# Mutational analysis of a nanobody designed against HPr

The target is the bacterial phosphocarrier protein HPr.

Target sequence: MANKTVEITNETGLHTRPGNEFVSLAKTFSSQIEVENQDGKRVKGTSLLKLLSLGIKKGTKVTVYAEGEDAEQAVEQLANLLENLKD

Starting nanobody, numbered sequentially along the chain: DVQLVESGGGLVQAGGSLRLSCAASGFTQNPAILYWGRQAPGKGREWVSGIDVRIGETAYASSVKGRFTISRDNAKNTLYLQMNNLKPEDTALYYCARFLEPPTSINFDSGAHWGQGTQVTVSS

Modelled complex:
Amino acid sequence: MANKTVEITNETGLHTRPGNEFVSLAKTFSSQIEVENQDGKRVKGTSLLKLLSLGIKKGTKVTVYAEGEDAEQAVEQLANLLENLKD
Amino acid sequence: DVQLVESGGGLVQAGGSLRLSCAASGFTQNPAILYWGRQAPGKGREWVSGIDVRIGETAYASSVKGRFTISRDNAKNTLYLQMNNLKPEDTALYYCARFLEPPTSINFDSGAHWGQGTQVTVSS
Repeated sequence: MANKTVEITNETGLHTRPGNEFVSLAKTFSSQIEVENQDGKRVKGTSLLKLLSLGIKKGTKVTVYAEGEDAEQAVEQLANLLENLKD
Repeated sequence: DVQLVESGGGLVQAGGSLRLSCAASGFTQNPAILYWGRQAPGKGREWVSGIDVRIGETAYASSVKGRFTISRDNAKNTLYLQMNNLKPEDTALYYCARFLEPPTSINFDSGAHWGQGTQVTVSS
């Protein structure tokens, strides 16, 4: 199991477009992906609906969890995507 | 052409209720997700609630869970948002939108993906 916490810095946060990019990348890994917001709400990282429900905006600290054979690679790539979100 | 038309907004006292409707037409592809968002004056857009139309799964922002209920009338292609126990902080322009689940990223930035919105104002 691997995890990493990142802070969201883009103005629009993890809205529908960047949320879809995250989900698309997450689906490429064999690991089970989950995402947790600062309030401890934890959802599947492969469901755009659930991901949007976290209310991730600029300044939100988000933790990505992965469990599986490619967990370290998944956490690294997904965290990097979140760190480099662009509007 | 996809069209989403919101209605049901208005002025209501705190603690009151409103039911929003979103009439959807022109869908040439099965949508994966329909949702409500809102925008308060001087603030960014906030996702409120959504439904996966294929399986009926729903989700809510923490700020509205337990007070708002999303539903869909399949026969009329209409999305609803029942808003109970309204608070002044729920004051916003409410809009519905859709998300397709293609192999690639969806174009949510096009005007064809959401309506003009309906204003909800909650007085204290």

All structures and changes in binding described here come from computation, not from experiment.

## 1. S105Q

The nanobody mutation S105Q is predicted to be harmless. Neither serine nor the longer glutamine keeps a contact with HPr from this CDR3 position, which may explain why the exchange matters little. The starting sequence remains the working design.

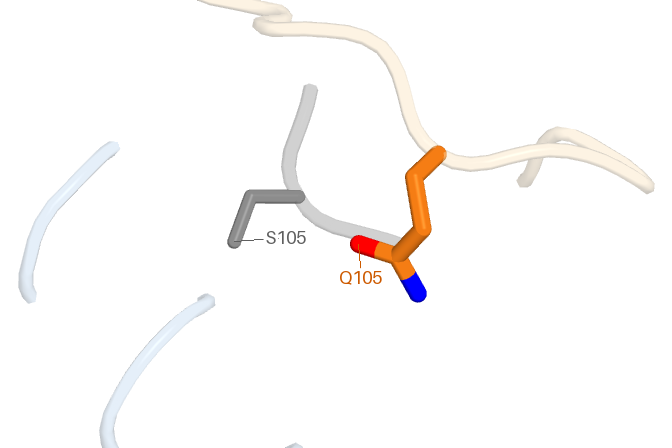
S105Q, with the old binder overlaid on the new pose, the old side chain gray and the new one orange; target residues, blue in other close-ups, are too distant to appear. Only one of the repeated predictions is pictured each time, with dashes for its possible hydrogen bonds; the text follows the consensus of the predictions, so the two can differ.

## 2. F108L

F108L, in CDR3, has a neutral predicted effect and is not retained. The phenylalanine ring rests against target T16. Leucine is also hydrophobic, but the mutant cannot be placed reliably on HPr, so whether it takes over that contact is unknown.

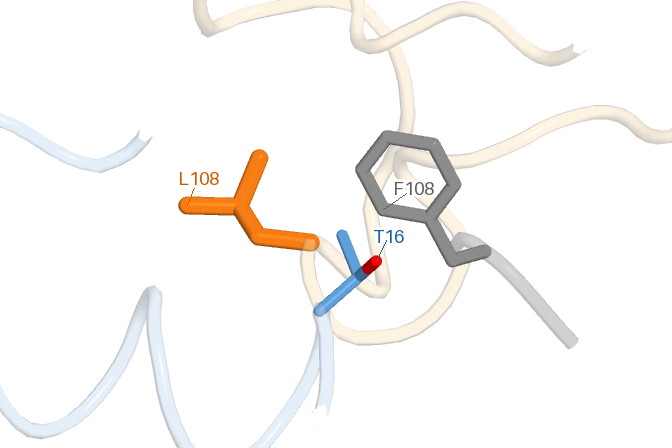
F108L and target T16, with the mutant overlaid on the earlier pose.

## 3. Y35S

The CDR1 mutation Y35S is predicted to be harmful, and tyrosine stays. Y35 only grazes target T16, and the mutant's binding geometry is uncertain, so the contacts explain little. The aromatic ring may fill space or support neighboring binder residues in a way that a small serine cannot.

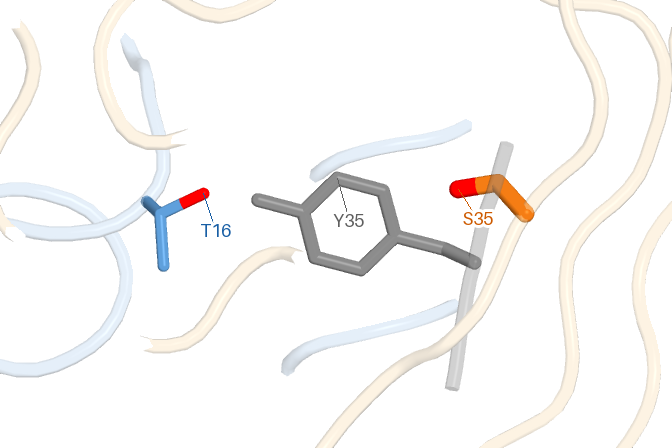
Y35S beside target T16.

## 4. A59L

For A59L, predicted binding is essentially unchanged, and the working design keeps alanine. The methyl group of this CDR2 residue lies against target L49. Leucine preserves the nonpolar character, but without a dependable model of the complex it is unclear how the extra bulk is accommodated.

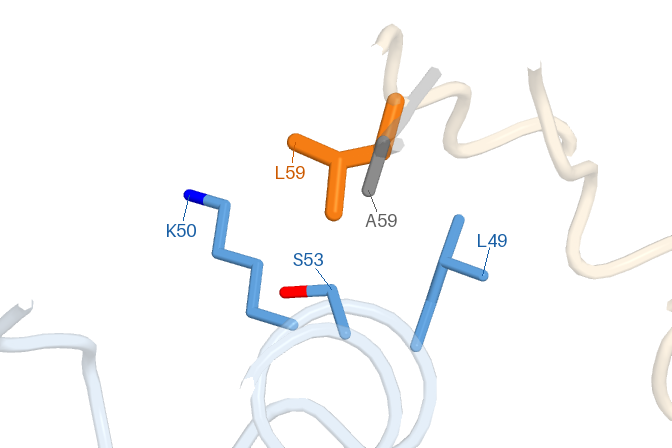
A59L with target L49, K50 and S53.

## 5. F99V

F99V is predicted to be harmless but brings no gain and is set aside. In CDR3, F99 lies against target T16, N20 and L48. Valine still meets T16 and L48 but no longer reaches N20, suggesting that a smaller hydrophobic side chain supplies the useful part of the packing in this background.

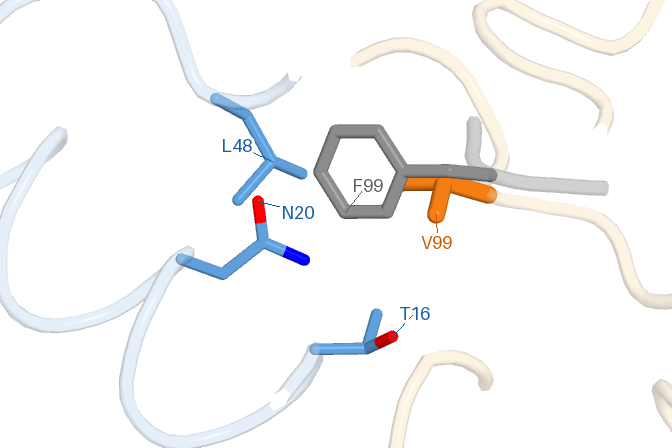
F99V with target T16, N20 and L48.

## 6. T104I

The predicted effect of T104I is neutral, so threonine is kept. The mutation trades a hydroxyl-bearing side chain in CDR3 for a purely hydrophobic one. Neither engages HPr consistently, and isoleucine presumably finds no target surface against which to bury itself.

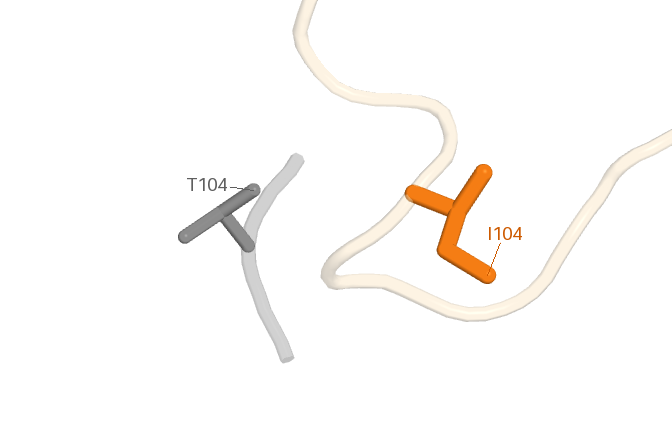
T104I, with the old binder overlaid on the new pose and no target residue in range.

## 7. E57W

E57W has a negative predicted effect and is rejected. In CDR2, E57 lies against target K50 and forms a salt bridge with it. Tryptophan has no charge to pair with the lysine, and the mutant has no well-defined placement. Loss of the ion pair is a plausible cause, although the bulky indole may also contribute.

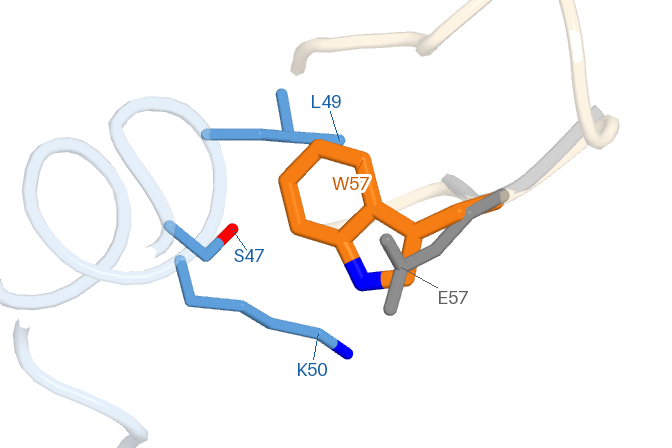
E57W with target S47, L49 and K50, the mutant overlaid on the earlier pose.

## 8. I106S

The CDR3 mutation I106S is predicted to be harmless and is not carried forward. Neither residue has a lasting contact with HPr. Elsewhere, binder I33 loses its packing against target L48, a change the modelled interface appears to tolerate.

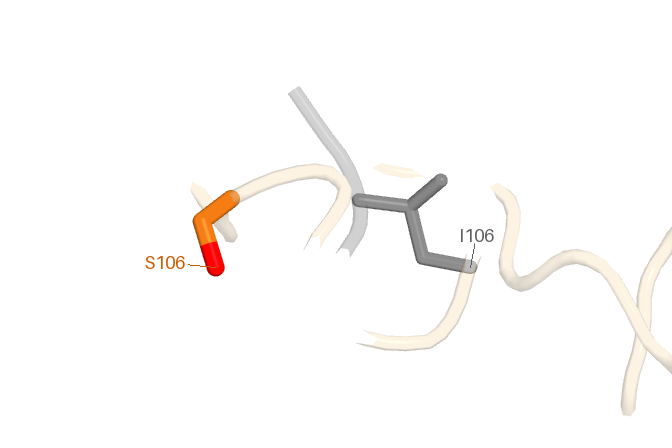
I106S, with the old binder overlaid on the new pose and no target residue nearby.

## 9. E57W+F99N

Together, E57W+F99N are predicted to be harmful, and neither is kept. The pair removes the charge that meets target K50 and puts a polar amide in place of the ring that meets target T16, N20 and L48. The resulting pose is uncertain. Because E57W is already unfavorable alone, the effect of F99N cannot be judged.

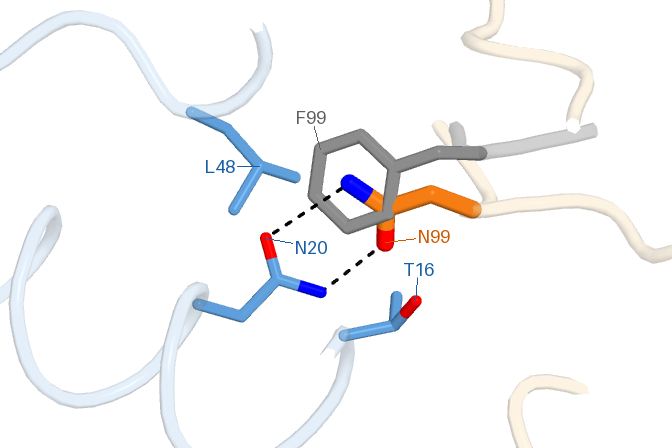
F99N from the double mutant, with target T16, N20 and L48.

## 10. G50R

For G50R, in CDR2, the predicted effect is negative, and glycine remains. Binder G50 makes only glancing contact with target L49. A long, charged arginine could crowd this hydrophobic part of HPr, though the mutant yields no trustworthy pose to confirm it.

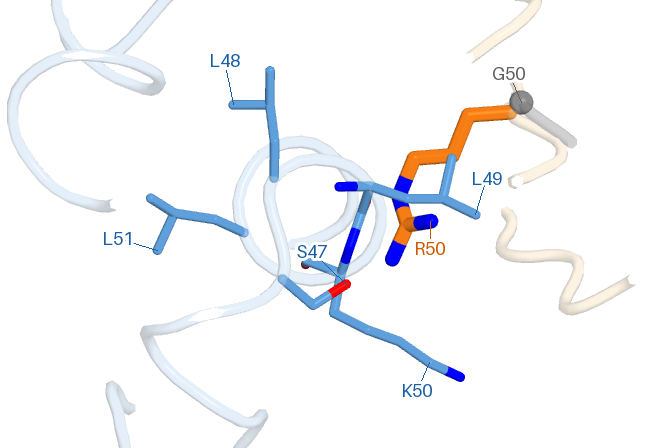
G50R with target S47 through L51, the mutant overlaid on the earlier pose.

## 11. Y35R

Y35R is predicted to be harmful and is discarded. Tyrosine lightly brushes target T16, while the arginine's contacts cannot be assigned with confidence. Since both a small polar residue and a long cationic one fare worse here, the position seems to favor the aromatic ring over size alone.

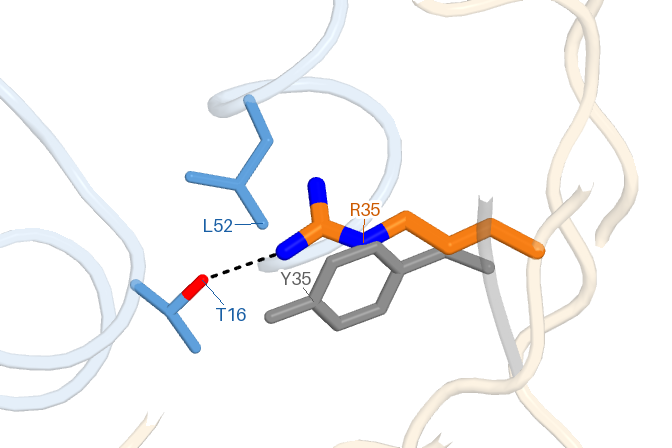
Y35R with target T16 and L52.

## 12. I33L+G111Y

I33L+G111Y is predicted to be helpful, and this mutant becomes the working design. In CDR1, L33 lies against target L48 and L49, as isoleucine does. In CDR3, neither G111 nor Y111 holds a contact with HPr. Leucine's different branching may fit the target leucines better, or replacing glycine may stiffen CDR3, but neither mutation is tested alone and the gain belongs to the pair.

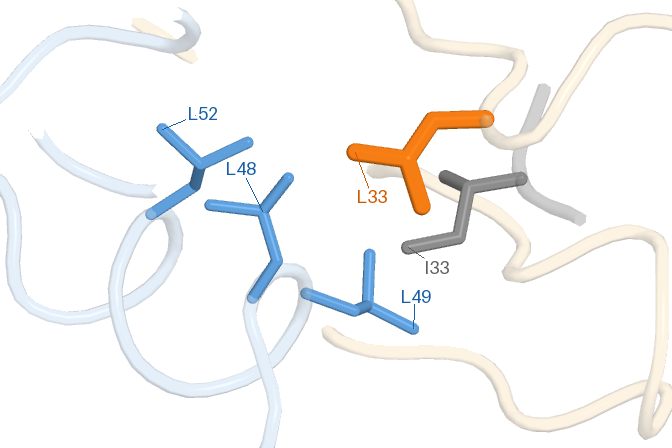
I33L from the double mutant, with target L48, L49 and L52.

## 13. A59V

The predicted effect of A59V is strongly negative, so alanine is retained. A59 sits against target L49, whereas the valine mutant has no reliable binding geometry. Size alone is an unlikely explanation, because the larger leucine is tolerated in mutant 4. Valine's branching next to the backbone may fit poorly, or the working design may have become less accommodating with I33L+G111Y.

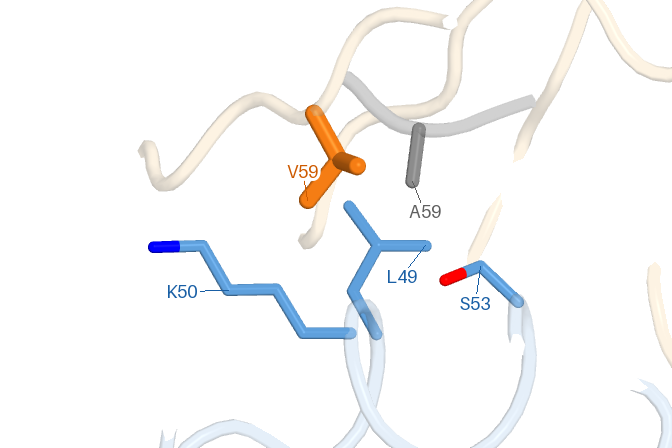
A59V with target L49, K50 and S53.

## 14. A112D

A112D has a positive predicted effect and joins the working design. Alanine at this CDR3 position has no persistent partner on HPr, but aspartate forms a hydrogen bond with target T16. A carboxylate is a good hydrogen-bond acceptor, and this added polar contact probably accounts for the improvement.

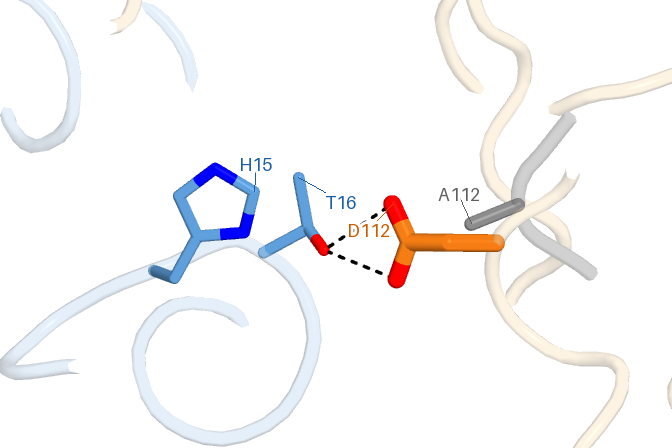
A112D with target H15 and T16.

## 15. E101V

The CDR3 mutation E101V is predicted to be helpful and is adopted. Glutamate and valine both merely skim target N20, so the contacts do not explain the gain. Removing a charge near the interface may lower the cost of shedding water, or valine may favor a more suitable loop shape.

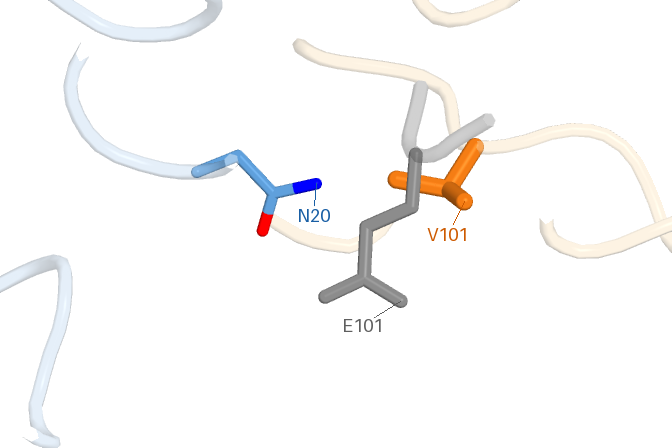
E101V beside target N20.

## 16. F99T+F108Q

F99T+F108Q is predicted to be very harmful, and both phenylalanines stay. In the current working design, F99 lies against target T16, R17, N20 and L48, and F108 makes a backbone hydrogen bond to target R17. In the mutant, T99 reaches only T16, and Q108 scarcely meets R17.

The changes extend further: binder Y35 loses the packing it now has against target H15 and T16, while binder Y60 gains a backbone hydrogen bond to target K41. That bond apparently cannot offset the losses around target T16 and R17, although the two mutations' contributions cannot be separated.

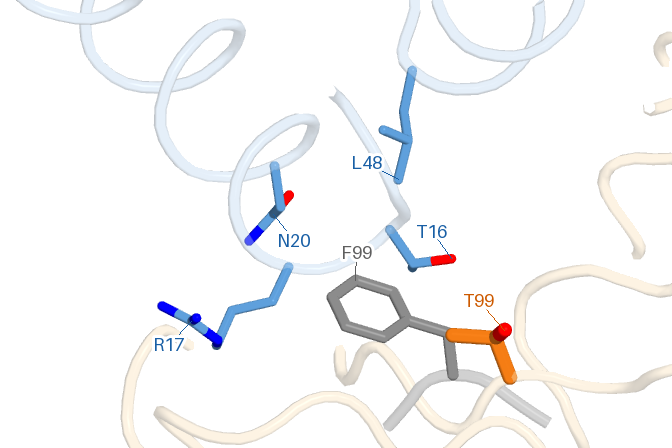
F99T from the double mutant, with target T16, R17, N20 and L48.

## 17. P31V

With P31V the predicted effect is positive, and the mutation enters the working design. Neither proline nor valine at this CDR1 position is in sustained contact with HPr, but binder S110, in CDR3, gains a backbone hydrogen bond to target R17. The benefit therefore seems indirect, perhaps because releasing proline's backbone constraint lets the loops settle differently.

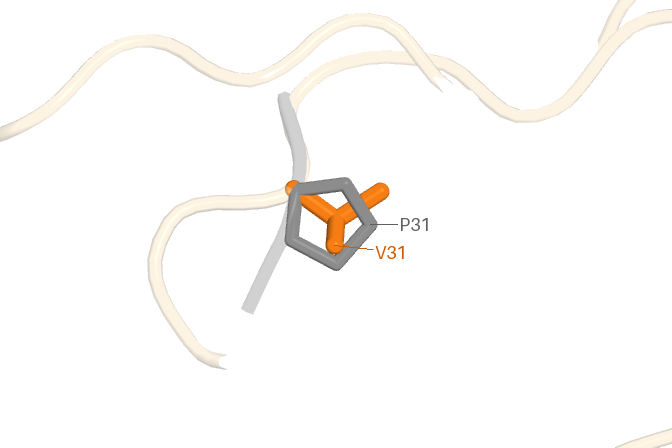
P31V, with no target residue close enough to be shown.

## 18. T58K+A59W

The CDR2 pair T58K+A59W has a strongly negative predicted effect and is not adopted. T58 is in marginal contact with target L49, and A59 rests against it; the mutant's placement is unresolved. A rigid indole may be hard to fit beside that leucine, but the new positive charge at position 58 could also be responsible.

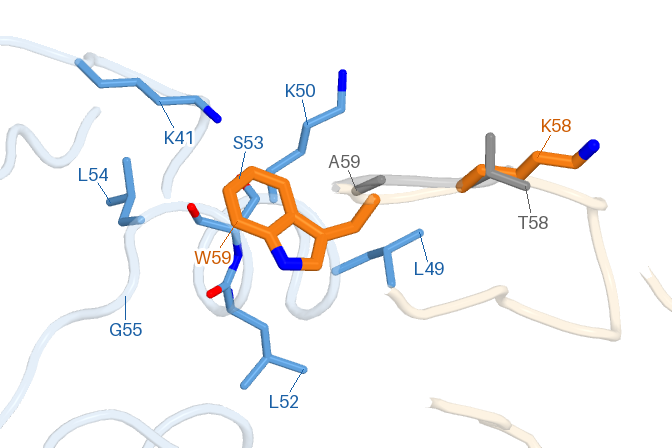
T58K+A59W overlaid on the earlier pose, with target residues including K41, L49, K50, L52 and S53.

## The final design and what HPr favors

The best design is mutant 17, which carries P31V+I33L+E101V+G111Y+A112D. It is predicted to bind far better than the starting nanobody, and its interface is modelled with confidence.

Final sequence: DVQLVESGGGLVQAGGSLRLSCAASGFTQNVALLYWGRQAPGKGREWVSGIDVRIGETAYASSVKGRFTISRDNAKNTLYLQMNNLKPEDTALYYCARFLVPPTSINFDSYDHWGQGTQVTVSS

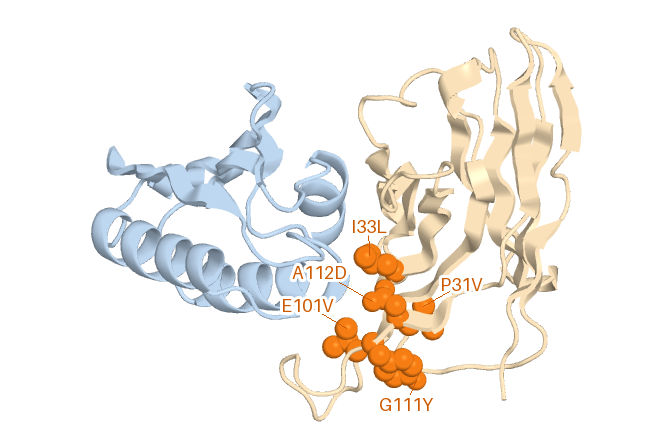
The final complex, with HPr in pale blue, the nanobody in pale orange and the side chains that differ from the start as orange spheres.

The predictions favor nonpolar packing against the helical HPr surface around L48, L49 and L52. Binder L33 meets target L48, framework W47 covers target L49, L52 and S53, and binder A59 meets target L49. Beside them, an acidic side chain is favored at binder position 57, where glutamate lies along target L49 and pairs with target K50.

Around target H15 to E21, the predictions favor aromatic packing combined with hydrogen bonds. Binder Y35 lies against target H15 and T16, and binder F99 spans target T16, R17, N20 and L48, although valine is tolerated at position 99 in the starting background. Binder D112 hydrogen-bonds to target T16, binder N107 hydrogen-bonds to target N20 while resting on E21, and binder F108 and S110 make backbone hydrogen bonds to target R17. Valines at binder positions 31 and 101 are also preferred despite little or no direct contact.

In the binder, the predictions argue against serine or arginine at position 35, arginine at 50, tryptophan at 57 and valine at 59, and against the pairs F99T+F108Q and T58K+A59W. They favor preserving the hydrophobic contacts and the salt bridge while adding hydrogen bonds to target T16 and R17.